# Designing a minibinder against a RelE/ParE family toxin

The surface this binder covers is mostly helical, with a short loop at one edge, and it mixes hydrophobic side chains with polar and charged ones. It belongs to a type II toxin-antitoxin system RelE/ParE family toxin from Roseburia inulinivorans, and the sequence may represent just one domain.

Target sequence: MFKIIFYEDKNGKCELQRYLIELKRKADNGNKNARINLNKIVAYIDMLEEMGTRIGEPITKHLYGEIWELRPQGNRILYAYYENDTFILLHHFKKKTRKTPKRELEKAVNNLQDYRERMEK

Starting binder, 69 residues: MTLKEQIEILLDEVMDYIVKSDMDSPDNKLAKKIYLELMRVKNDDGSDEEARKIIEIARKFLKEVKEQQ

In silico complex, binder last:
């Protein structure tokens, strides 16, 4: 069993939370695809919480260095392990290509560094 | 049909239930645990006995939840 943290920037904003709120709004208004999308993202996060990276492909995959990827359908959530059995969900994007673009990976790395700097103070 | 093929079919069916049911329900939580066991058996070089056991569990679960609808 692991703890899950959503990365927030220094202003307290969380892009993943904002996206999930918008999905819920659409689902509550009758959008079936938004409901399925939301539920799959939540299920994958729950499975990460239960098993960590031992879940394996196709649900999660190691990308580069400390960065891993949850793959709920057309979404990608980049995350990393952070001490004390905790995973930090760092960055979300919609899949457009088979390989994760370097820009998205760099965003996750920068967010992890930002989190560390704030927690180490 | 091979055990691996049966597992793949069940993975699809269990996930379909998970995403269409109430995420907070006890049955949804059980379905996620069953999904994870199916994945473990598929990915590990585990015994055919373990595979048959989780296949039976998953099928009973799916039959039960279909009867409640």
């Amino acid at each position: 069993m692991f703890k899950i943290i959503f990365y927030e920037d220094k202003n307290g904003k969380c892009e993943l939370q904002r996206y999930l709120i918008e999905l819920k709004r659409k689902a509550d208004n009758g959008n079936k695809n938004a409901r399925i999308n939301l539920n799959k993202i939540v299920a994958y996060i729950d499975m990460l919480e239960e098993m960590g990276t031992r879940i394996g492909e196709p649900i999660t995959k190691h990308l580069y260095g400390e960065i891993w990827e949850l793959r709920p359908q057309g979404n990608r959530i980049l995350y990393a392990y952070y001490e004390n059995d905790t995973f930090i969900l760092l960055h979300h994007f919609k899949k457009k290509t088979r390989k994760t673009p370097k820009r998205e990976l760099e965003k996750a790395v920068n967010n992890l560094q930002d989190y560390r700097e704030r927690m180490e103070k | 049909m091979t055990l691996k093929e049966q597992i793949e079919i069940l993975l699809d069916e269990v996930m379909d239930y998970i995403v269409k049911s109430d995420m907070d329900s006890p049955d949804n939580k059980l379905a996620k645990k069953i999904y994870l066991e199916l994945m473990r058996v598929k990915n590990d070089d585990g015994s055919d006995e373990e595979a048959r056991k989780i296949i039976e569990i998953a099928r009973k679960f799916l039959k039960e939840v279909k009867e409640q609808q």

All structures and effects here are computed, with each outcome coming from a comparison of predicted interfaces rather than from measurement.

At the start, the binder's M15 and V19 in helix 1 lie against target K40, and its loop residue M23 rests on target N39, V42 and A43. From helix 2, binder K32, Y35 and L36 gather around target M47. Each mutant is built on and compared with the best design so far, which I call the template.

## Helix 1 and nearby positions

Grafting K20H onto the template improves its predicted grip on the target. The binder's lysine, at the end of helix 1, only grazes target N39, whereas histidine packs against target I36. A compact ring plausibly suits that hydrophobic side chain better than a flexible, charged chain does. Binder M23 loses touch with target A43, but K20H is carried forward.

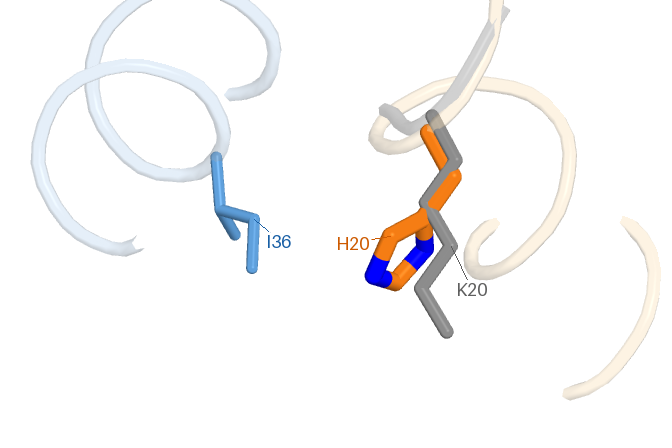
K20H beside target I36, with the old side chain in gray, the new one in orange and target residues in blue. These views use one predicted model apiece and draw its polar contacts as dashes; a bond that most other predictions lack is treated as absent in the text.

In simulations of the complex, the mutant combining V19A, S21A and L36V is predicted to bind more favorably than the template. Binder A19 gives up target I36 but stays against K40, and positions 19 and 21 both retain backbone hydrogen bonds to target N39. In helix 2, V36 keeps target M47, E50 and M51 while letting go of I55.

Binder I18 also gains a backbone hydrogen bond to target N39, and binder R40 settles on target M51, albeit near the like-charged R54. Smaller side chains may let the binder sit closer, though no single mutation can take the credit. All three join the template.

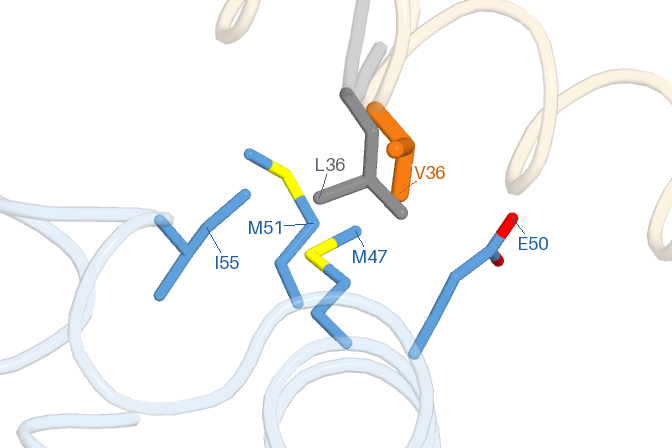
L36V with target M47, E50, M51 and I55.

The model's output for E13Q with D24Q is impaired binding. Neither binder position, in helix 1 and the following loop respectively, has a lasting target contact before or after. Binder R40 even moves away from target R54, so the contacts do not explain the loss. Removing two negative charges might matter near a lysine-rich surface, but that is a guess. The template stays.

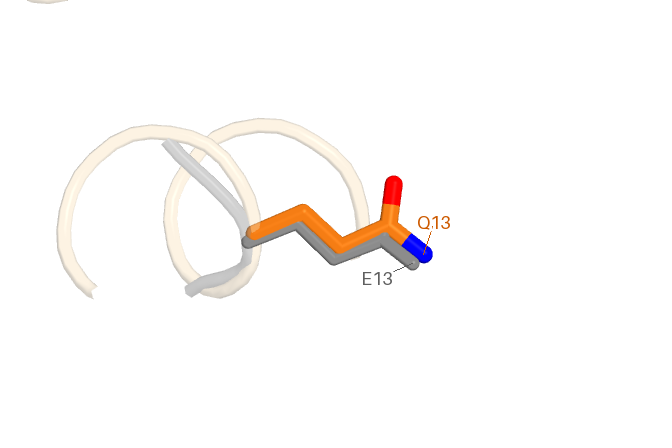
E13Q, with no target residue near enough to draw.

## The loops and their neighboring helices

After M23F and S47P, the binder is expected to bind more loosely. Phenylalanine covers the same target residues as the methionine does in the template, L38 and V42. Binder position 47, in a later loop, stays clear of the target either way. Proline could strain that loop, but the contacts offer no explanation, and the pair is dropped.

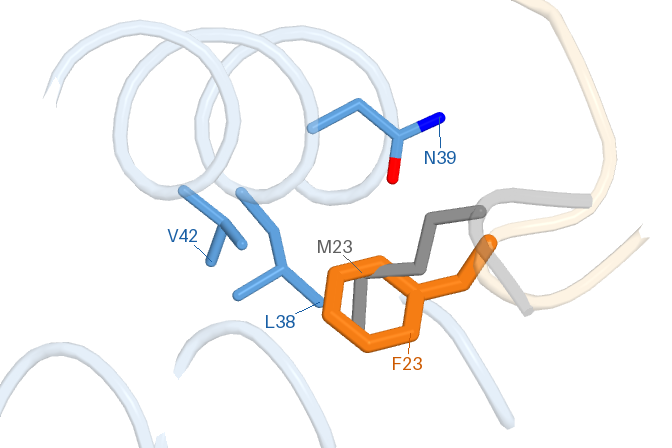
M23F with target L38, N39 and V42.

I18L with N43M is a probable large impairment. In the template, binder I18 hydrogen-bonds through its backbone to target N39, and binder N43 in helix 2 bonds to the backbone of target I55. The model cannot place the mutant reliably. Methionine cannot stand in for the asparagine amide, and leucine might shift helix 1, so either could be responsible. Neither is kept.

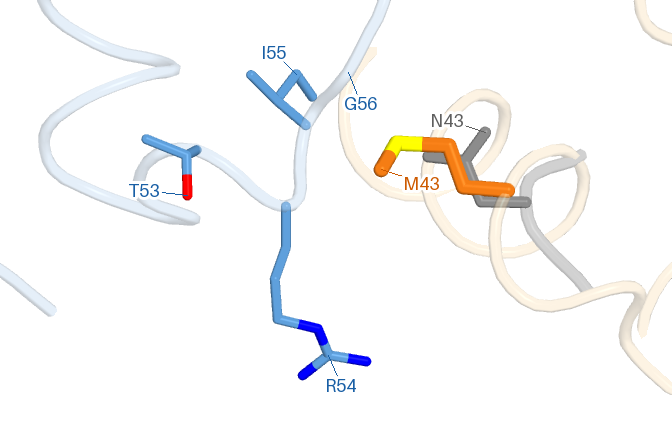
N43M laid onto the earlier design's pose, with target T53, R54, I55 and G56.

As a result of D22P and M23F, predicted affinity increases. Binder position 22 has no regular target contact as aspartate or proline, but F23 now reaches target K24 as well as L38 and V42. Binder R40 also gains a salt bridge to target E50.

Since M23F fares worse when paired with S47P, its context seems to matter. Proline at 22 may shape the loop so that the ring fits better, although neither mutation is tested alone. Both enter the template.

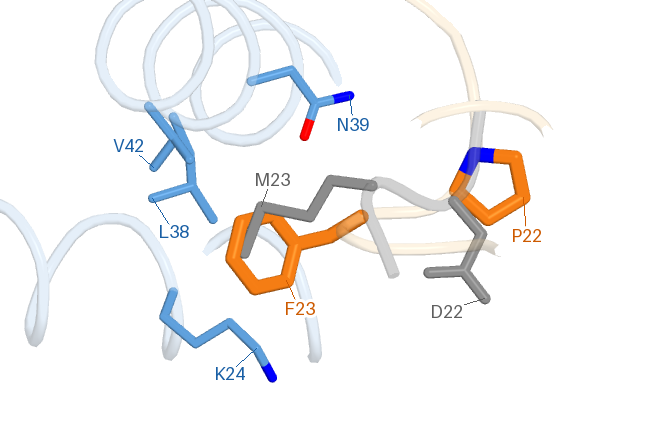
M23F and D22P with target K24, L38, N39 and V42.

Putting M15K, A19S and F23K onto the template greatly loosens its predicted grip, leaving no dependable pose. In the template, binder M15 packs against target K40, Y44 and M47, A19 sits by target N39 and K40, and F23 covers target K24, L38 and V42. The two new lysines put positive charge on largely hydrophobic patches that each already include a target lysine. That is a plausible cause, and the whole set is discarded.

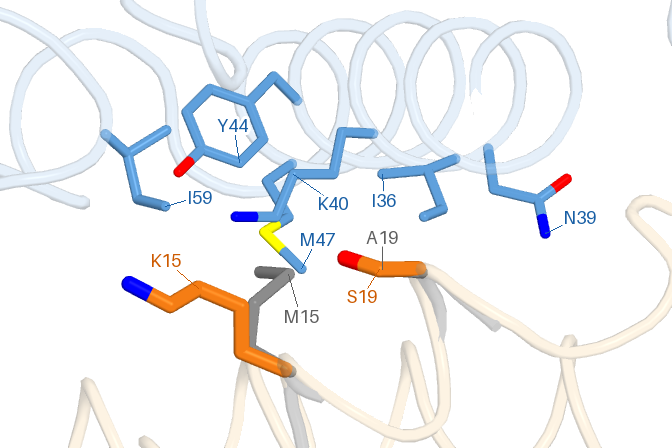
M15K and A19S laid onto the earlier design's pose, with target I36, N39, K40, Y44, M47 and I59.

## Helix 2 and the region around target N39

In the modelled complex, the N28L mutant binds less favorably than the template. Binder N28, early in helix 2, only brushes target N39, and leucine finds no lasting partner. Binder F23 also loses target V42, which suggests that a bulky hydrophobic group here disturbs the neighboring loop. The template keeps N28.

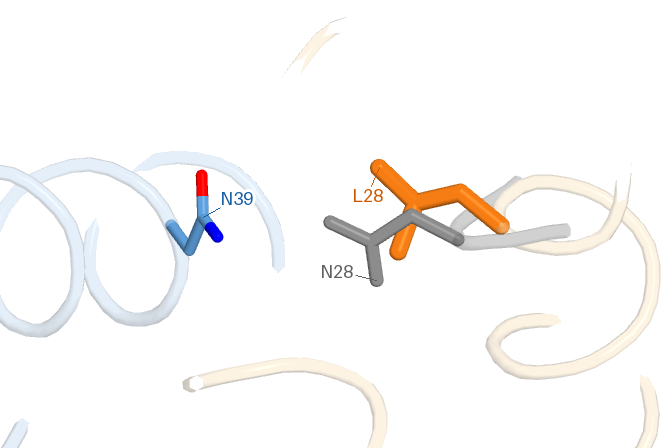
N28L near target N39.

For N28D, the model reports severely impaired binding. Aspartate loses the light contact with target N39. Farther along helix 2, binder R40 loses its salt bridge to target E50, and binder N43 its hydrogen bond to the backbone of target R54. Aspartate is nearly the same shape as asparagine, so charge is the likely cause, though the contacts do not show how the effect travels. It is not kept.

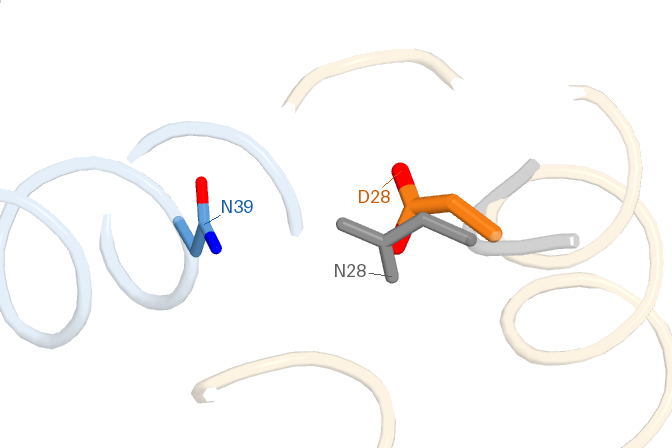
N28D near target N39.

With A19V, K32R and R40Q, the binder is predicted to bind far more loosely. It also adopts a different pose. Binder position 19 leaves target N39 and K40 for a backbone hydrogen bond to Q17 and packing against L20, I21 and K24. Binder K32 lies on target A43 and pairs with D46, whereas R32 lies on V42 and D46 and pairs with D46 and E49. Binder Q40 holds neither of the arginine's partners, target E50 and M51.

The new contacts apparently do not make up for the old ones. Valine at 19 fits the original site in the starting design, so it is hard to blame alone. The template is unchanged.

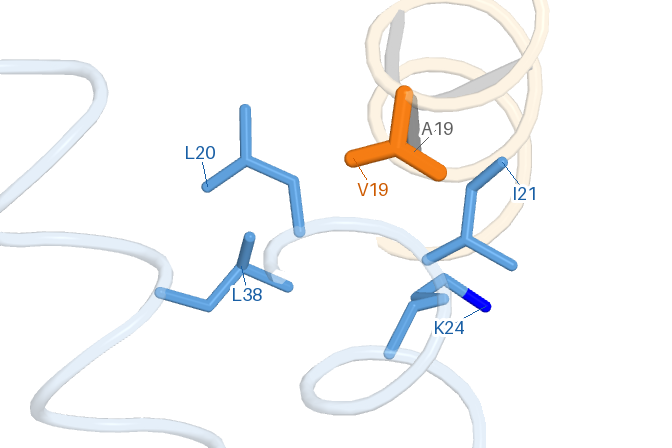
A19V, with the old binder laid onto the new pose and target L20, I21, K24 and L38 drawn.

N28S is a probable wash. Serine gives up the faint contact with target N39, while binder A21 gains a backbone hydrogen bond to target R35. A small, neutral residue seems acceptable here, but with no clear gain it is not adopted.

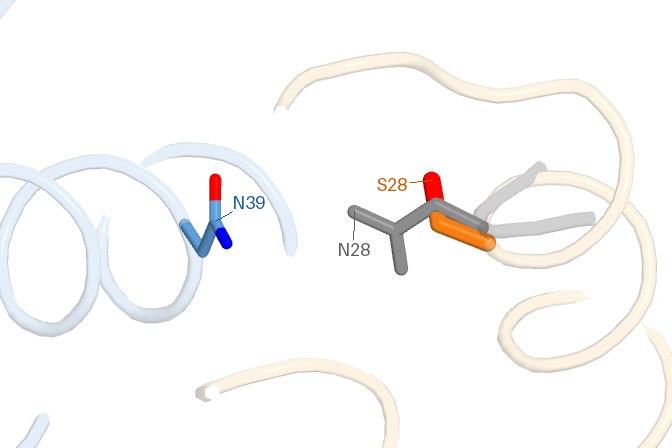
N28S near target N39.

With A19S, N28Q and R40K together, computed affinity roughly holds. Binder S19 keeps alanine's backbone hydrogen bond to target N39 and its packing on target K40. The longer Q28 turns a glancing contact with target N39 into a hydrogen bond, while binder K40 stays on target M51 but loses the salt bridge to E50.

The gain and loss may cancel, or both may be minor. Serine's acceptability here also points toward the lysines as the trouble in the earlier M15K, A19S and F23K mutant. The template stays.

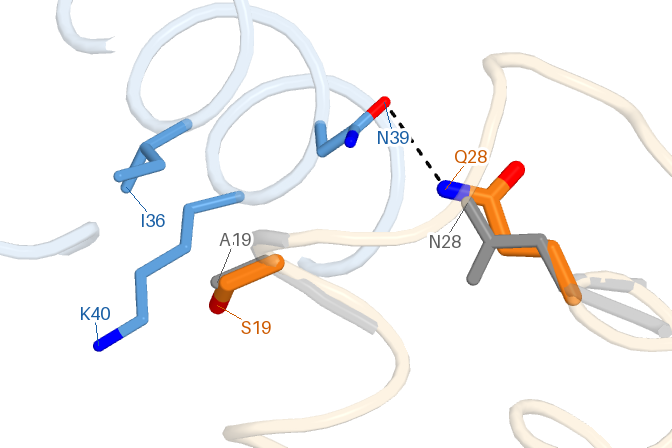
A19S and N28Q with target I36, N39 and K40.

Introducing N28A leaves the template's predicted grip about the same. As with serine, the slight contact with target N39 disappears and binder A21 bonds through its backbone to target R35. Position 28 therefore seems to need no contact of its own, and leucine and aspartate probably suffer for what they introduce. N28 is retained.

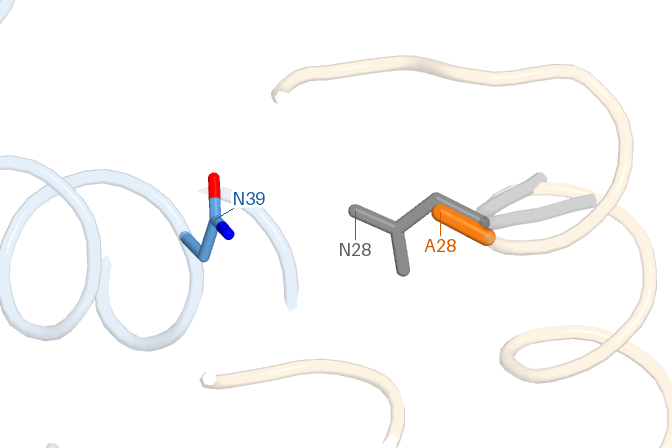
N28A near target N39.

In simulations, the mutant carrying Y35F, R40F and N43K is predicted to bind far less favorably than the template, with no reliable placement. In the template, binder Y35 packs on target M47 and I59, R40 engages target E50 and M51, and N43 bonds to the backbone of target R54. The mutations remove a hydroxyl, replace a salt-bridging group with a ring, and put a positive charge near target R54. Their effects cannot be separated, and none is kept.

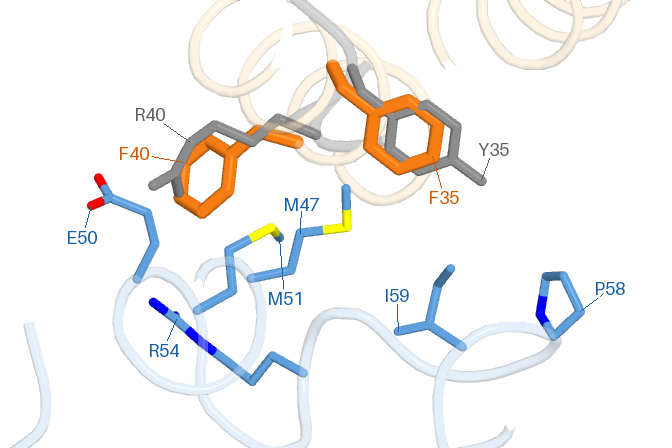
Y35F and R40F with target M47, E50, M51, R54, P58 and I59.

## Binder contacts around target L38 and Y44

The prediction for F23G is sharply impaired binding. The binder's phenylalanine covers target K24, L38 and V42, whereas glycine merely skims N39. The binder also loses the I18 backbone bond to target N39 and the R40 salt bridge to target E50. This single mutation suggests that a substantial side chain at 23 helps seat the wider interface, though glycine's flexibility may contribute. F23 stays.

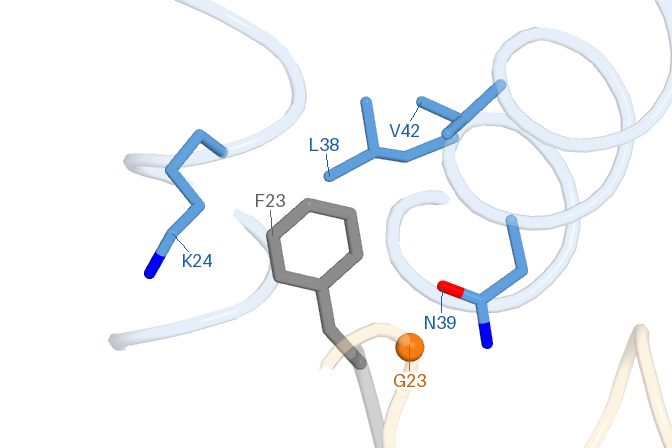
F23G with target K24, L38, N39 and V42.

After M15L, the binder is expected to bind much more loosely. Binder M15 spans target K40, Y44 and M47, and with leucine the model finds no convincing pose. Hydrophobicity alone seems insufficient: methionine's long, unbranched chain may fit where a shorter, branched one cannot. The template keeps M15.

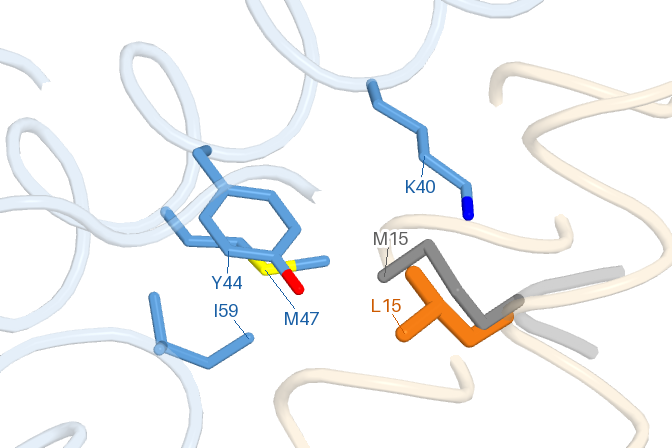
M15L with target K40, Y44, M47 and I59.

M15L with H20Q and D45S is a probable major impairment. Besides M15, this replaces the binder histidine that packs on target I36 and a binder loop aspartate with no lasting contact. Again the pose is unresolved. M15L does that much alone, so this mutant says little about the other two mutations, and it is set aside.

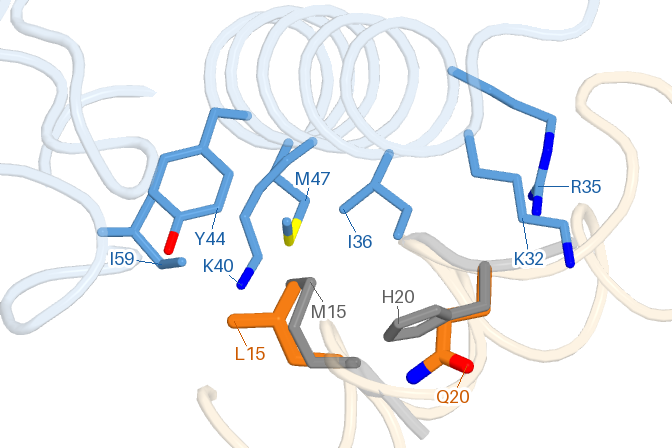
M15L and H20Q with target K32, R35, I36, K40, Y44, M47 and I59.

## The whole interface

The best design carries V19A, K20H, S21A, D22P, M23F and L36V. It is predicted to bind far better than the start, with a confidently modelled interface.

Final binder: MTLKEQIEILLDEVMDYIAHAPFDSPDNKLAKKIYVELMRVKNDDGSDEEARKIIEIARKFLKEVKEQQ

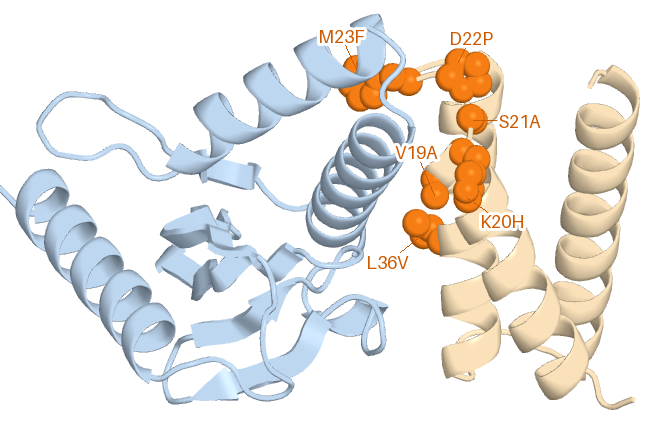
The final complex, with the target in pale blue, the binder in pale orange and side chains that differ from the start as orange spheres.

The predictions favor two hydrophobic anchors on the binder: methionine at 15 against target K40, Y44 and M47, and a large side chain at 23 against target K24, L38 and V42, best seen as phenylalanine following P22. Between them, the backbone at binder positions 18, 19 and 21 hydrogen-bonds to target N39. Small residues at 19 and 21 suit this stretch, as does histidine at 20 against target I36.

Along binder helix 2, the favored design places Y35 on target M47 and I59, V36 on E50 and M51, and M39 on I55. Binder K32 and R40 pair with target D46 and E50, and binder N43 bonds to the backbone of target R54. These roles are less certain, since none is tested by a single mutation.

Binder position 28 accepts asparagine, serine or alanine, and glutamine in one combination. The predictions argue against aspartate or leucine there, leucine at 15, glycine at 23 and, more tentatively, lysines at the two anchors.